# Fitting a helical minibinder to a DNA repair methyltransferase

A surface that mixes hydrocarbon with charge poses a double problem: a binder must cover the nonpolar side chains without stripping water from polar groups and leaving them unpaired. This site on methylated-DNA--protein-cysteine methyltransferase from Actinomycetota was such a surface, a helical stretch rich in leucine and alanine, interrupted by glutamate and bordered by loops.

Target sequence: MGEEWCGENGGMGWTMLDSPIGMFSVATDGGSVCGTRFGPVEGADTEPIDEMSRRAVAELRAYFAGELIDFGVPVTVPRGSEFERAVWREMTRIPYGETLTYGEVARRVGDPGAARAVGVACNRNPIPVIVPCHRIIGANGKLVGFGGGLPRKIQLLELEAAVALQRAWS

Starting minibinder, 63 residues: SRREALKKILKQYIDVVNILAILFDYWAERAKDGNPEAIRKRDSALERMKFSIRTIKEIERAL

Folding the sequences together gives this model.
């Protein structure tokens, strides 16, 4: 049980859903998504019970079905250093079906020598999928820092590539 | 443009192939003991690599 639960403001709950990458869990408070996790969370609801969790689950289901390109649900990042938060913000700017290298992200956050630290920040992402750490990869496909493991990262990349290609052919 | 979109998608499929190769190596090592799940996952990674390589070739022909 990690310490990436929603922040100290209370009023949060976890909901879990099936996905092509296994059970997936999302944490919401009354106003935003504040966490996700690969796998089940003990005590999580099996169905959303309020408006925020219903919206988050609906968008995640649409995303996994290849029907949603951009998440609209509000996000509150519960923790992270200034550097980590900068990396996570740059992740959200990587378009669906595109990738950047760790070095490219390091340059965008203003620290061009920090590719390894970007990888560590990716591993510490509290809201994977919605904050798309899977879109940051190493040169030549090397993986550094992905909290859901390599198999899940590649499944997300395969999904996004296939949808993007279908749209380009249309 | 469609050409620019296809170049970005090509890059993504190349990245997919490189990552699948790492996954293939991981499961191939574990398959040496005859573990059926490891064999299945090794073979799945290989088939996904073959699909992605075919897709790369199709994109390249369109460029």
């Amino acid at each position: 049980m990690g310490e990436e639960w929603c922040g100290e403001n209370g009023g949060m709950g976890w909901t879990m859903l099936d996905s092509p990458i296994g059970m997936f869990s999302v944490a919401t408070d009354g106003g935003s998504v504040c966490g996700t996790r690969f796998g089940p969370v003990e005590g999580a609801d099996t169905e959303p019970i309020d408006e925020m969790s219903r919206r988050a689950v609906a968008e995640l289901r649409a995303y996994f079905a290849g029907e949603l390109i951009d998440f609209g649900v509000p996000v509150t990042v519960p923790r992270g250093s200034e550097f980590e938060r900068a990396v996570w913000r740059e992740m959200t700017r990587i378009p669906y079906g595109e990738t950047l290298t760790y070095g490219e992200v390091a340059r965008r956050v203003g620290d061009p020598g920090a590719a390894r630290a970007v990888g560590v920040a990716c591993n510490r992402n509290p809201i994977p999928v919605i904050v798309p750490c899977h879109r940051i990869i190493g040169a030549n496909g090397k993986l550094v820092g992905f909290g859901g493991g390599l198999p899940r990262k590649i499944q997300l990349l395969e999904l996004e590539a296939a949808v993007a290609l279908q749209r380009a052919w249309s | 443009s469609r050409r620019e979109a296809l170049k970005k998608i090509l890059k993504q499929y190349i990245d997919v192939v490189n990552i699948l190769a790492i996954l293939f190596d991981y499961w191939a090592e574990r398959a040496k003991d005859g573990n059926p799940e490891a064999i299945r996952k090794r073979d799945s990674a290989l088939e996904r690599m073959k699909f992605s390589i075919r897709t790369i070739k199709e994109i390249e022909r369109a460029l």

The binder's first helix made most of the contacts, and its second helix supplied the rest. All target residues named here are numbered 97 or higher, and lower numbers belong to the binder. Each variant was built on the best design so far, called the incumbent, and compared with it. Structures and binding outcomes alike came from computation, not experiment.

## Leu23→Phe

Leu23, on the binder's first helix, rested against target Leu150 and Pro151. The predicted effect of phenylalanine on affinity was detrimental. The ring met the same two residues and gained no new partner, suggesting that its extra bulk offered little here.

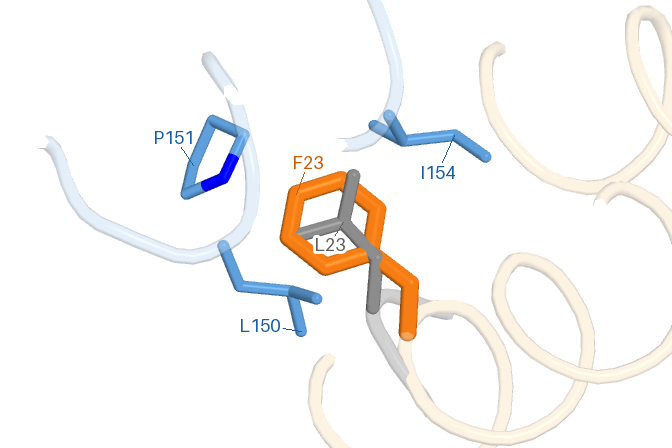
Leu23→Phe, with the old side chain in gray, the new one in orange, and target Leu150, Pro151 and Ile154 in blue. Only one of the repeated predictions is pictured each time, with dashes for its possible hydrogen bonds; the text counts only contacts that most of the models share.

## Asp15→Phe

Asp15, midway along the first helix, hydrogen-bonded to target Thr99 and lay against Ile137. The computed verdict on phenylalanine was a large loss. The binder adopted a different pose, with the ring against target Gly97, Glu98, Thr99, Glu160 and Ala164. Losing a hydrogen bond and adding bulk may both have displaced it.

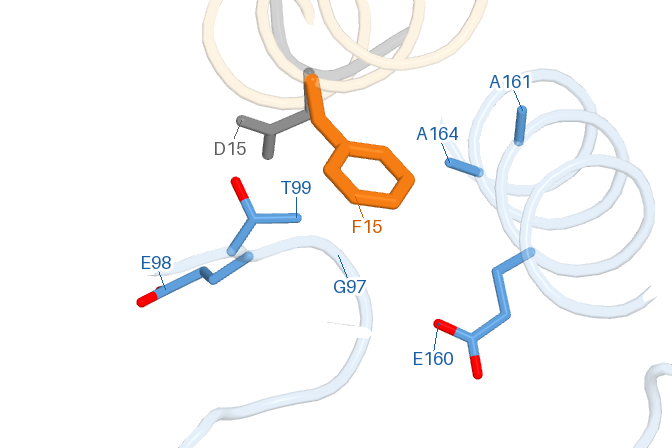
Asp15→Phe near target Glu98, Thr99 and Glu160, with the old binder superimposed on the new pose.

## Gln12→Tyr + Tyr13→Trp

On the first helix, Gln12 touched target Gly97 and Ala161 and hydrogen-bonded to the backbones of Glu98 and Leu157, while Tyr13 covered target Ala161 and Leu165. In short, this pair was predicted to leave binding about the same, and it was not retained.

Tyr12 spread across more of the target and hydrogen-bonded to Glu160. Trp13 kept tyrosine's partners, added Ala162 and bonded to the Ala161 backbone. Elsewhere, binder Ile22 reached target Gly141, and Val16 lost target Glu158. The new interactions may simply have offset those given up.

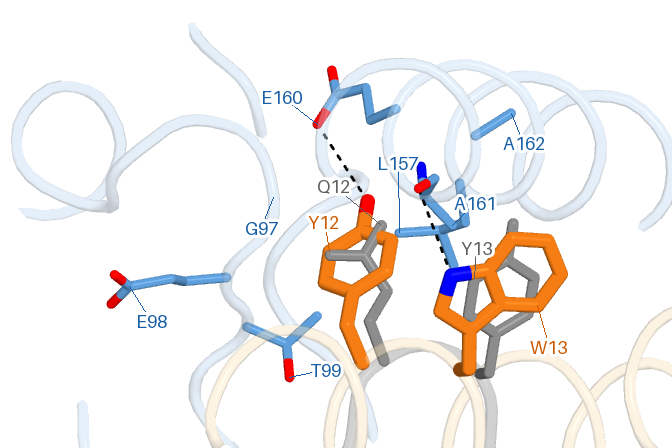
Gln12→Tyr + Tyr13→Trp beside target Gly97, Glu98, Glu160, Ala161 and Ala162.

## Tyr13→Gln

Glutamine replaced the ring that lay on target Ala161 and Leu165. The expected effect on affinity was strongly detrimental. The pose changed, and Gln13 only grazed target Leu165 and Ala168. A flexible amide was probably a poor cover for this nonpolar patch.

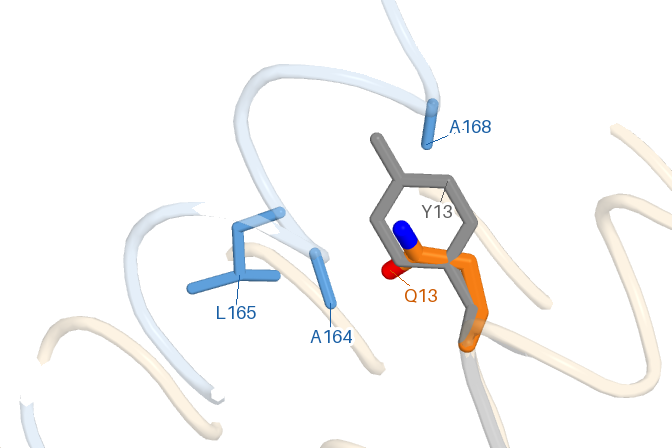
Tyr13→Gln near target Ala164, Leu165 and Ala168, with the old binder superimposed on the new pose.

## Lys11→Asn

Lys11 extended from the first helix to hydrogen-bond with target Thr99. For asparagine, the modelled verdict was neutral, and lysine stayed. The shorter side chain made no lasting contact with the target, which suggested that the original bond contributed little in this setting.

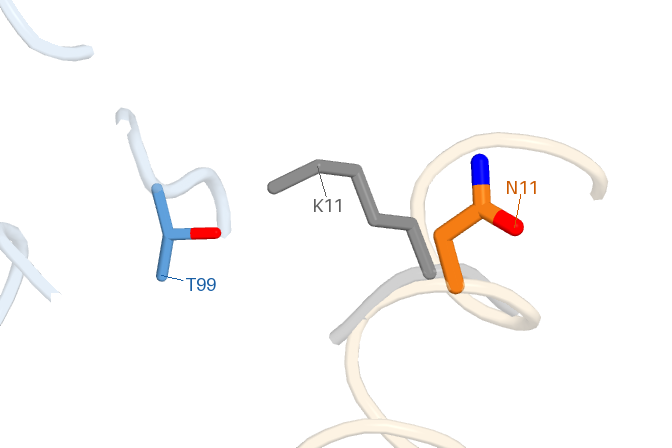
Lys11→Asn beside target Thr99.

## Leu23→Pro

Proline took the place of the leucine touching target Leu150 and Pro151. In brief, much worse binding was predicted. The binder could not be placed reliably on the target. Proline lacks the backbone amide hydrogen used in helical bonding, so it may have distorted the first helix.

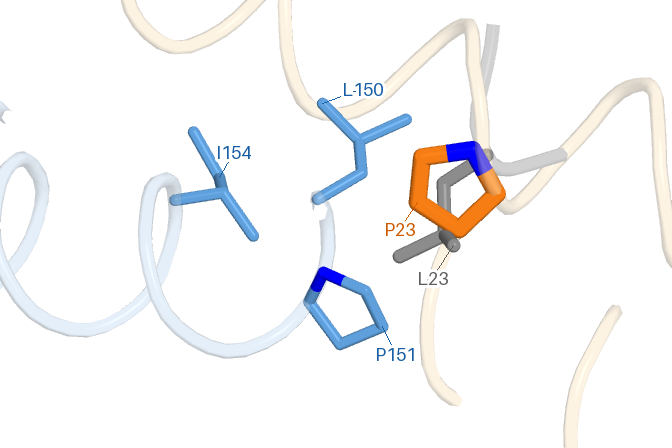
Leu23→Pro overlaid on the earlier pose, near target Leu150, Pro151 and Ile154.

## Ile22→Glu

Ile22, on the first helix, leaned on target Leu150. The predicted effect of glutamate on affinity was beneficial, and this variant became the incumbent. Glu22 brushed the target loop at Gly141, Lys142 and Leu143. A carboxylate near Lys142 may have suited this edge better than a hydrocarbon, but no salt bridge was seen, and such light contacts did not fully explain the gain.

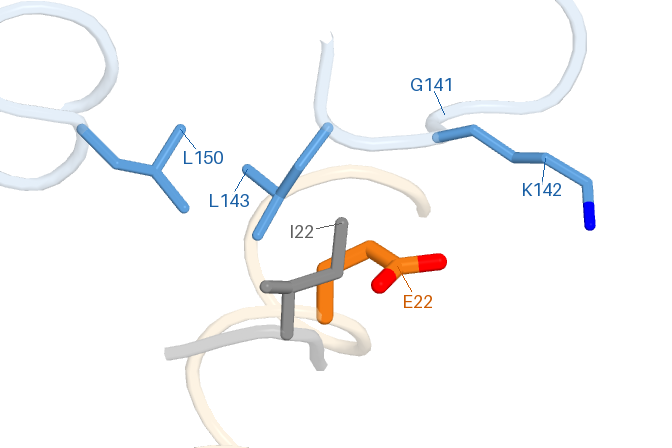
Ile22→Glu beside target Gly141, Lys142, Leu143 and Leu150.

## Tyr13→Met

In the new incumbent, Tyr13 covered target Ala161 and Leu165 and also hydrogen-bonded to the Ala162 backbone. The computed verdict on methionine was a large loss. Met13 touched only Ala161, and binder Val16 parted from target Glu158. Hydrophobicity alone apparently could not replace a broad ring bearing a hydrogen-bond donor.

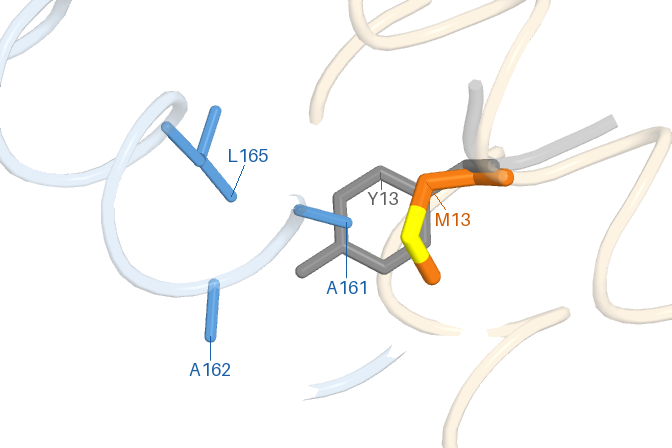
Tyr13→Met beside target Ala161, Ala162 and Leu165.

## Leu20→Ile

Leu20, on the first helix, sat against target Ile154. Put briefly, its isomer was predicted to bind much worse. Ile20 still met Ile154, although binder Val16 lost target Glu158. Branching closer to the backbone may have disturbed the fit, but the contacts did not account for so large an effect.

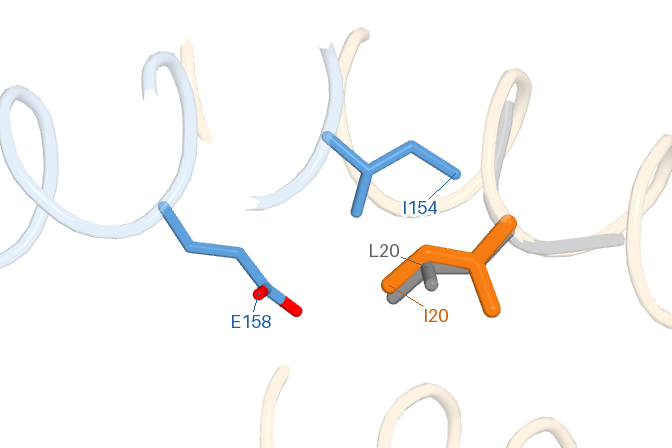
Leu20→Ile beside target Ile154 and Glu158.

## Ile9→Met + Arg48→Ile

Ile9, on the first helix, contacted target Ala164 and Leu165, while Arg48, on the second, formed a salt bridge with target Glu158. The pair's modelled effect on affinity was strongly detrimental. No dependable pose emerged. Isoleucine could not preserve the salt bridge, but the contributions of the two substitutions could not be separated.

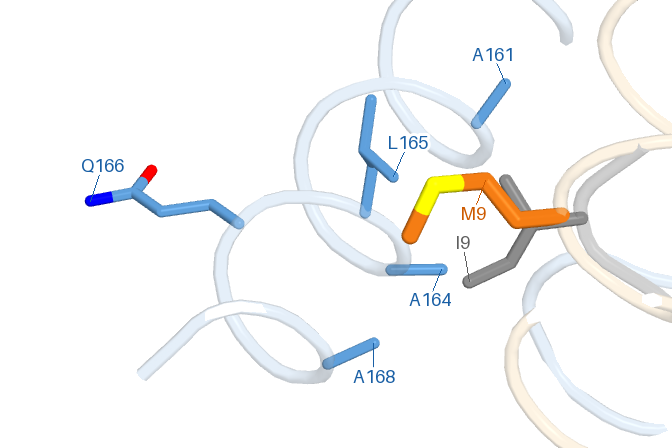
Ile9→Met overlaid on the earlier pose, near target Ala164, Leu165 and Ala168.

## Arg48→Tyr

Here the arginine paired with target Glu158 was replaced alone. The predicted verdict on tyrosine was a large loss, and the binder's placement was uncertain. A neutral phenol can donate a hydrogen bond but cannot balance a carboxylate's charge, which pointed to the missing salt bridge as a cause.

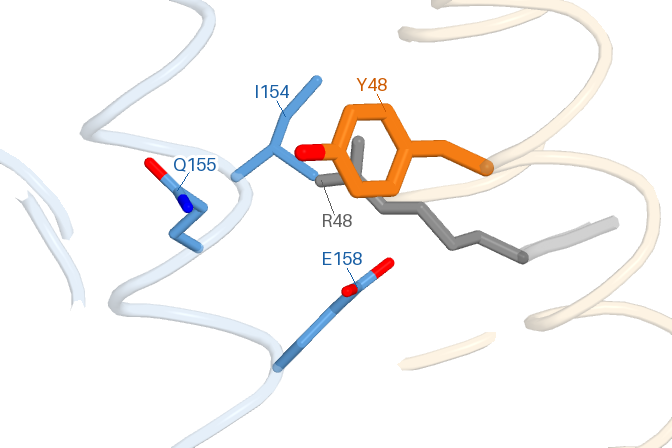
Arg48→Tyr with target Ile154, Gln155 and Glu158.

## Leu20→Gln

Glutamine replaced the leucine resting on target Ile154. The prediction, in short, was worse binding. Gln20 exchanged that contact for a hydrogen bond to target Glu158, which binder Val16 no longer touched. The new bond probably did not repay the lost nonpolar packing.

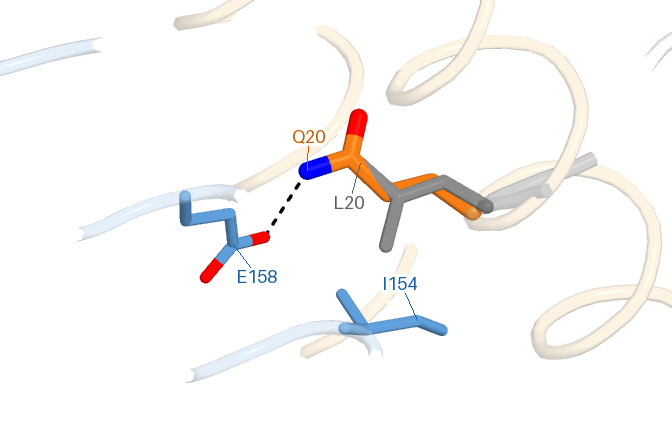
Leu20→Gln beside target Ile154 and Glu158.

## Leu6→Met + Arg48→Phe

Leu6, early in the first helix, lay against target Trp169, and Arg48 paired with target Glu158. The expected effect of changing both was strongly detrimental to affinity. The complex had no trustworthy pose. Removing arginine could have been sufficient cause, so the effect of Met6 remained unknown.

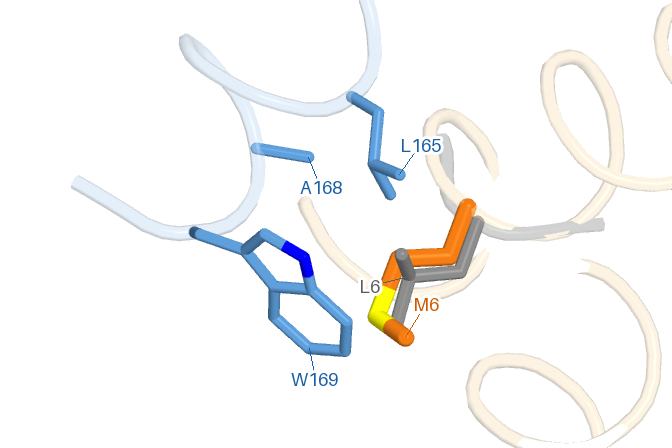
Leu6→Met overlaid on the earlier pose, near target Leu165, Ala168 and Trp169.

## Val16→Tyr

Val16, in the middle of the first helix, touched target Leu157 and Glu158. The computed verdict on tyrosine was a large loss. Tyr16 kept both partners, added Ala161 and hydrogen-bonded to the Leu157 backbone.

However, binder Gln12 lost its own bond to Leu157 and its packing against Gly97, bonding to the Gly97 backbone instead. Binder Lys8 also stopped packing against target Glu98. The large ring seemed to gain contacts at its neighbors' expense.

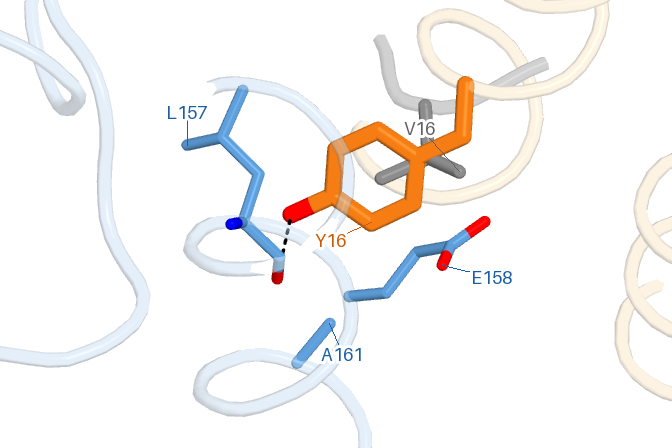
Val16→Tyr beside target Leu157, Glu158 and Ala161.

## Arg48→Met

Methionine replaced the arginine bridging to target Glu158. In brief, binding was expected to be much worse, and again no reliable pose was found. Methionine is long and flexible like arginine, so the result strengthened the inference that the charged tip mattered.

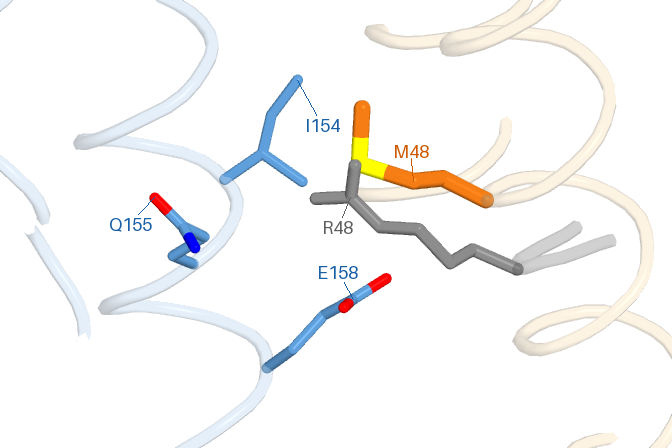
Arg48→Met with target Ile154, Gln155 and Glu158.

## Val16→Ile

This substitution added one carbon to the side chain facing target Leu157 and Glu158. Its predicted effect on affinity was beneficial, and Ile16 joined Glu22 in the incumbent. Isoleucine kept both contacts and reached target Ile154. It probably filled spare room without the disruption caused by tyrosine.

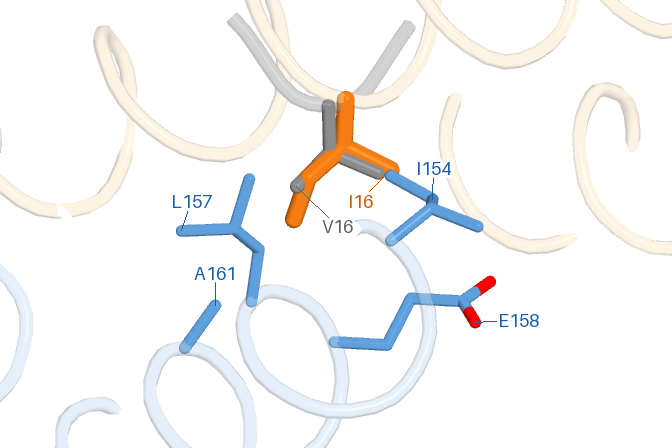
Val16→Ile beside target Ile154, Leu157, Glu158 and Ala161.

## Leu20→Lys

Leu20 still lay against target Ile154. The modelled verdict on lysine was a large loss. Lys20 retained that contact, packed against target Glu158 and formed a salt bridge with it. Meanwhile, binder Ile16 lost its packing with Ile154, as did Lys8 with Glu98. Because Glu158 already had Arg48 as a partner, a second cation may not have repaid the cost of shedding its water.

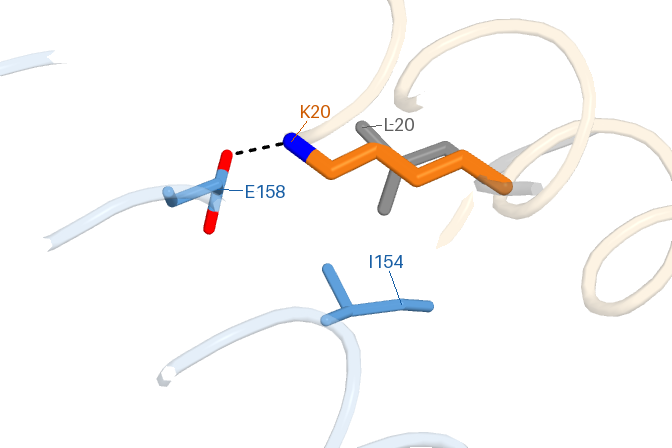
Leu20→Lys beside target Ile154 and Glu158.

## Gln12→Thr + Ile19→Leu

In the incumbent, Gln12 touched target Gly97 and Glu98 and hydrogen-bonded to the Gly97 backbone. Ile19, two turns along the helix, contacted target Gly141, Leu143, Leu150 and Ile154. In short, the pair was predicted to bind better, and both substitutions were retained.

Thr12 kept the interactions with Gly97, and Leu19 kept only Leu150 and Ile154. Binder Lys11 gained hydrogen bonds to the side chain and backbone of target Thr99, and Leu23 reached target Phe146, while Ile16 lost Ile154. The helix may have settled more favorably overall, although neither substitution could be credited alone.

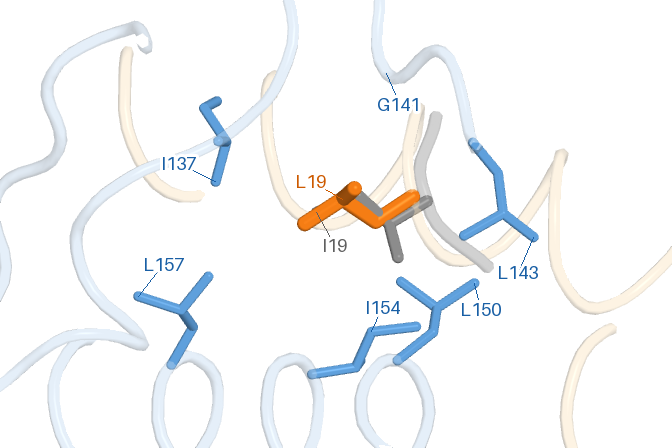
Ile19→Leu among target Ile137, Gly141, Leu143, Leu150, Ile154 and Leu157.

## Gln12→Thr + Val16→Ile + Ile19→Leu + Ile22→Glu

The best design carried these four substitutions. It was predicted to bind far better than the starting design, and its interface was modelled with confidence.

Final sequence: SRREALKKILKTYIDIVNLLAELFDYWAERAKDGNPEAIRKRDSALERMKFSIRTIKEIERAL

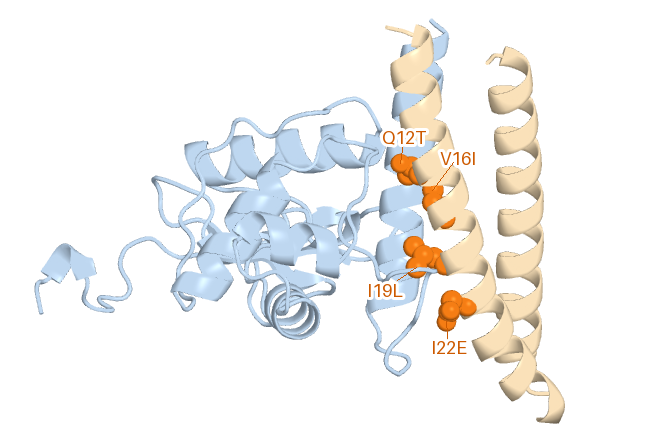
The final complex, with the target in pale blue, the binder in pale orange and the substituted side chains as orange spheres.

## What this target wants from a binder

The predictions favored a closely fitted aliphatic face against target Leu150, Ile154 and Leu157, formed by isoleucine at binder position 16 and leucine at 19, 20 and 23. Leu19 was evaluated only together with Thr12. Position 13 favored an aromatic ring with a hydrogen-bond donor over target Ala161.

Among polar groups, the predictions most clearly favored Arg48 opposite target Glu158. They also preferred aspartate to phenylalanine at 15, beside target Thr99, and glutamate to isoleucine at 22, beside the target's Lys142 loop. Binder Leu6 and Ile9 covered target Trp169 and Leu165, but neither was varied alone.

The substitutions to avoid, by these predictions, were aromatic rings at 15, 16 or 23, proline at 23, nonaromatic residues at 13 and neutral residues at 48. Position 20 accepted neither a polar group nor leucine's own isomer, and even a new hydrogen bond or salt bridge there came with weaker predicted binding.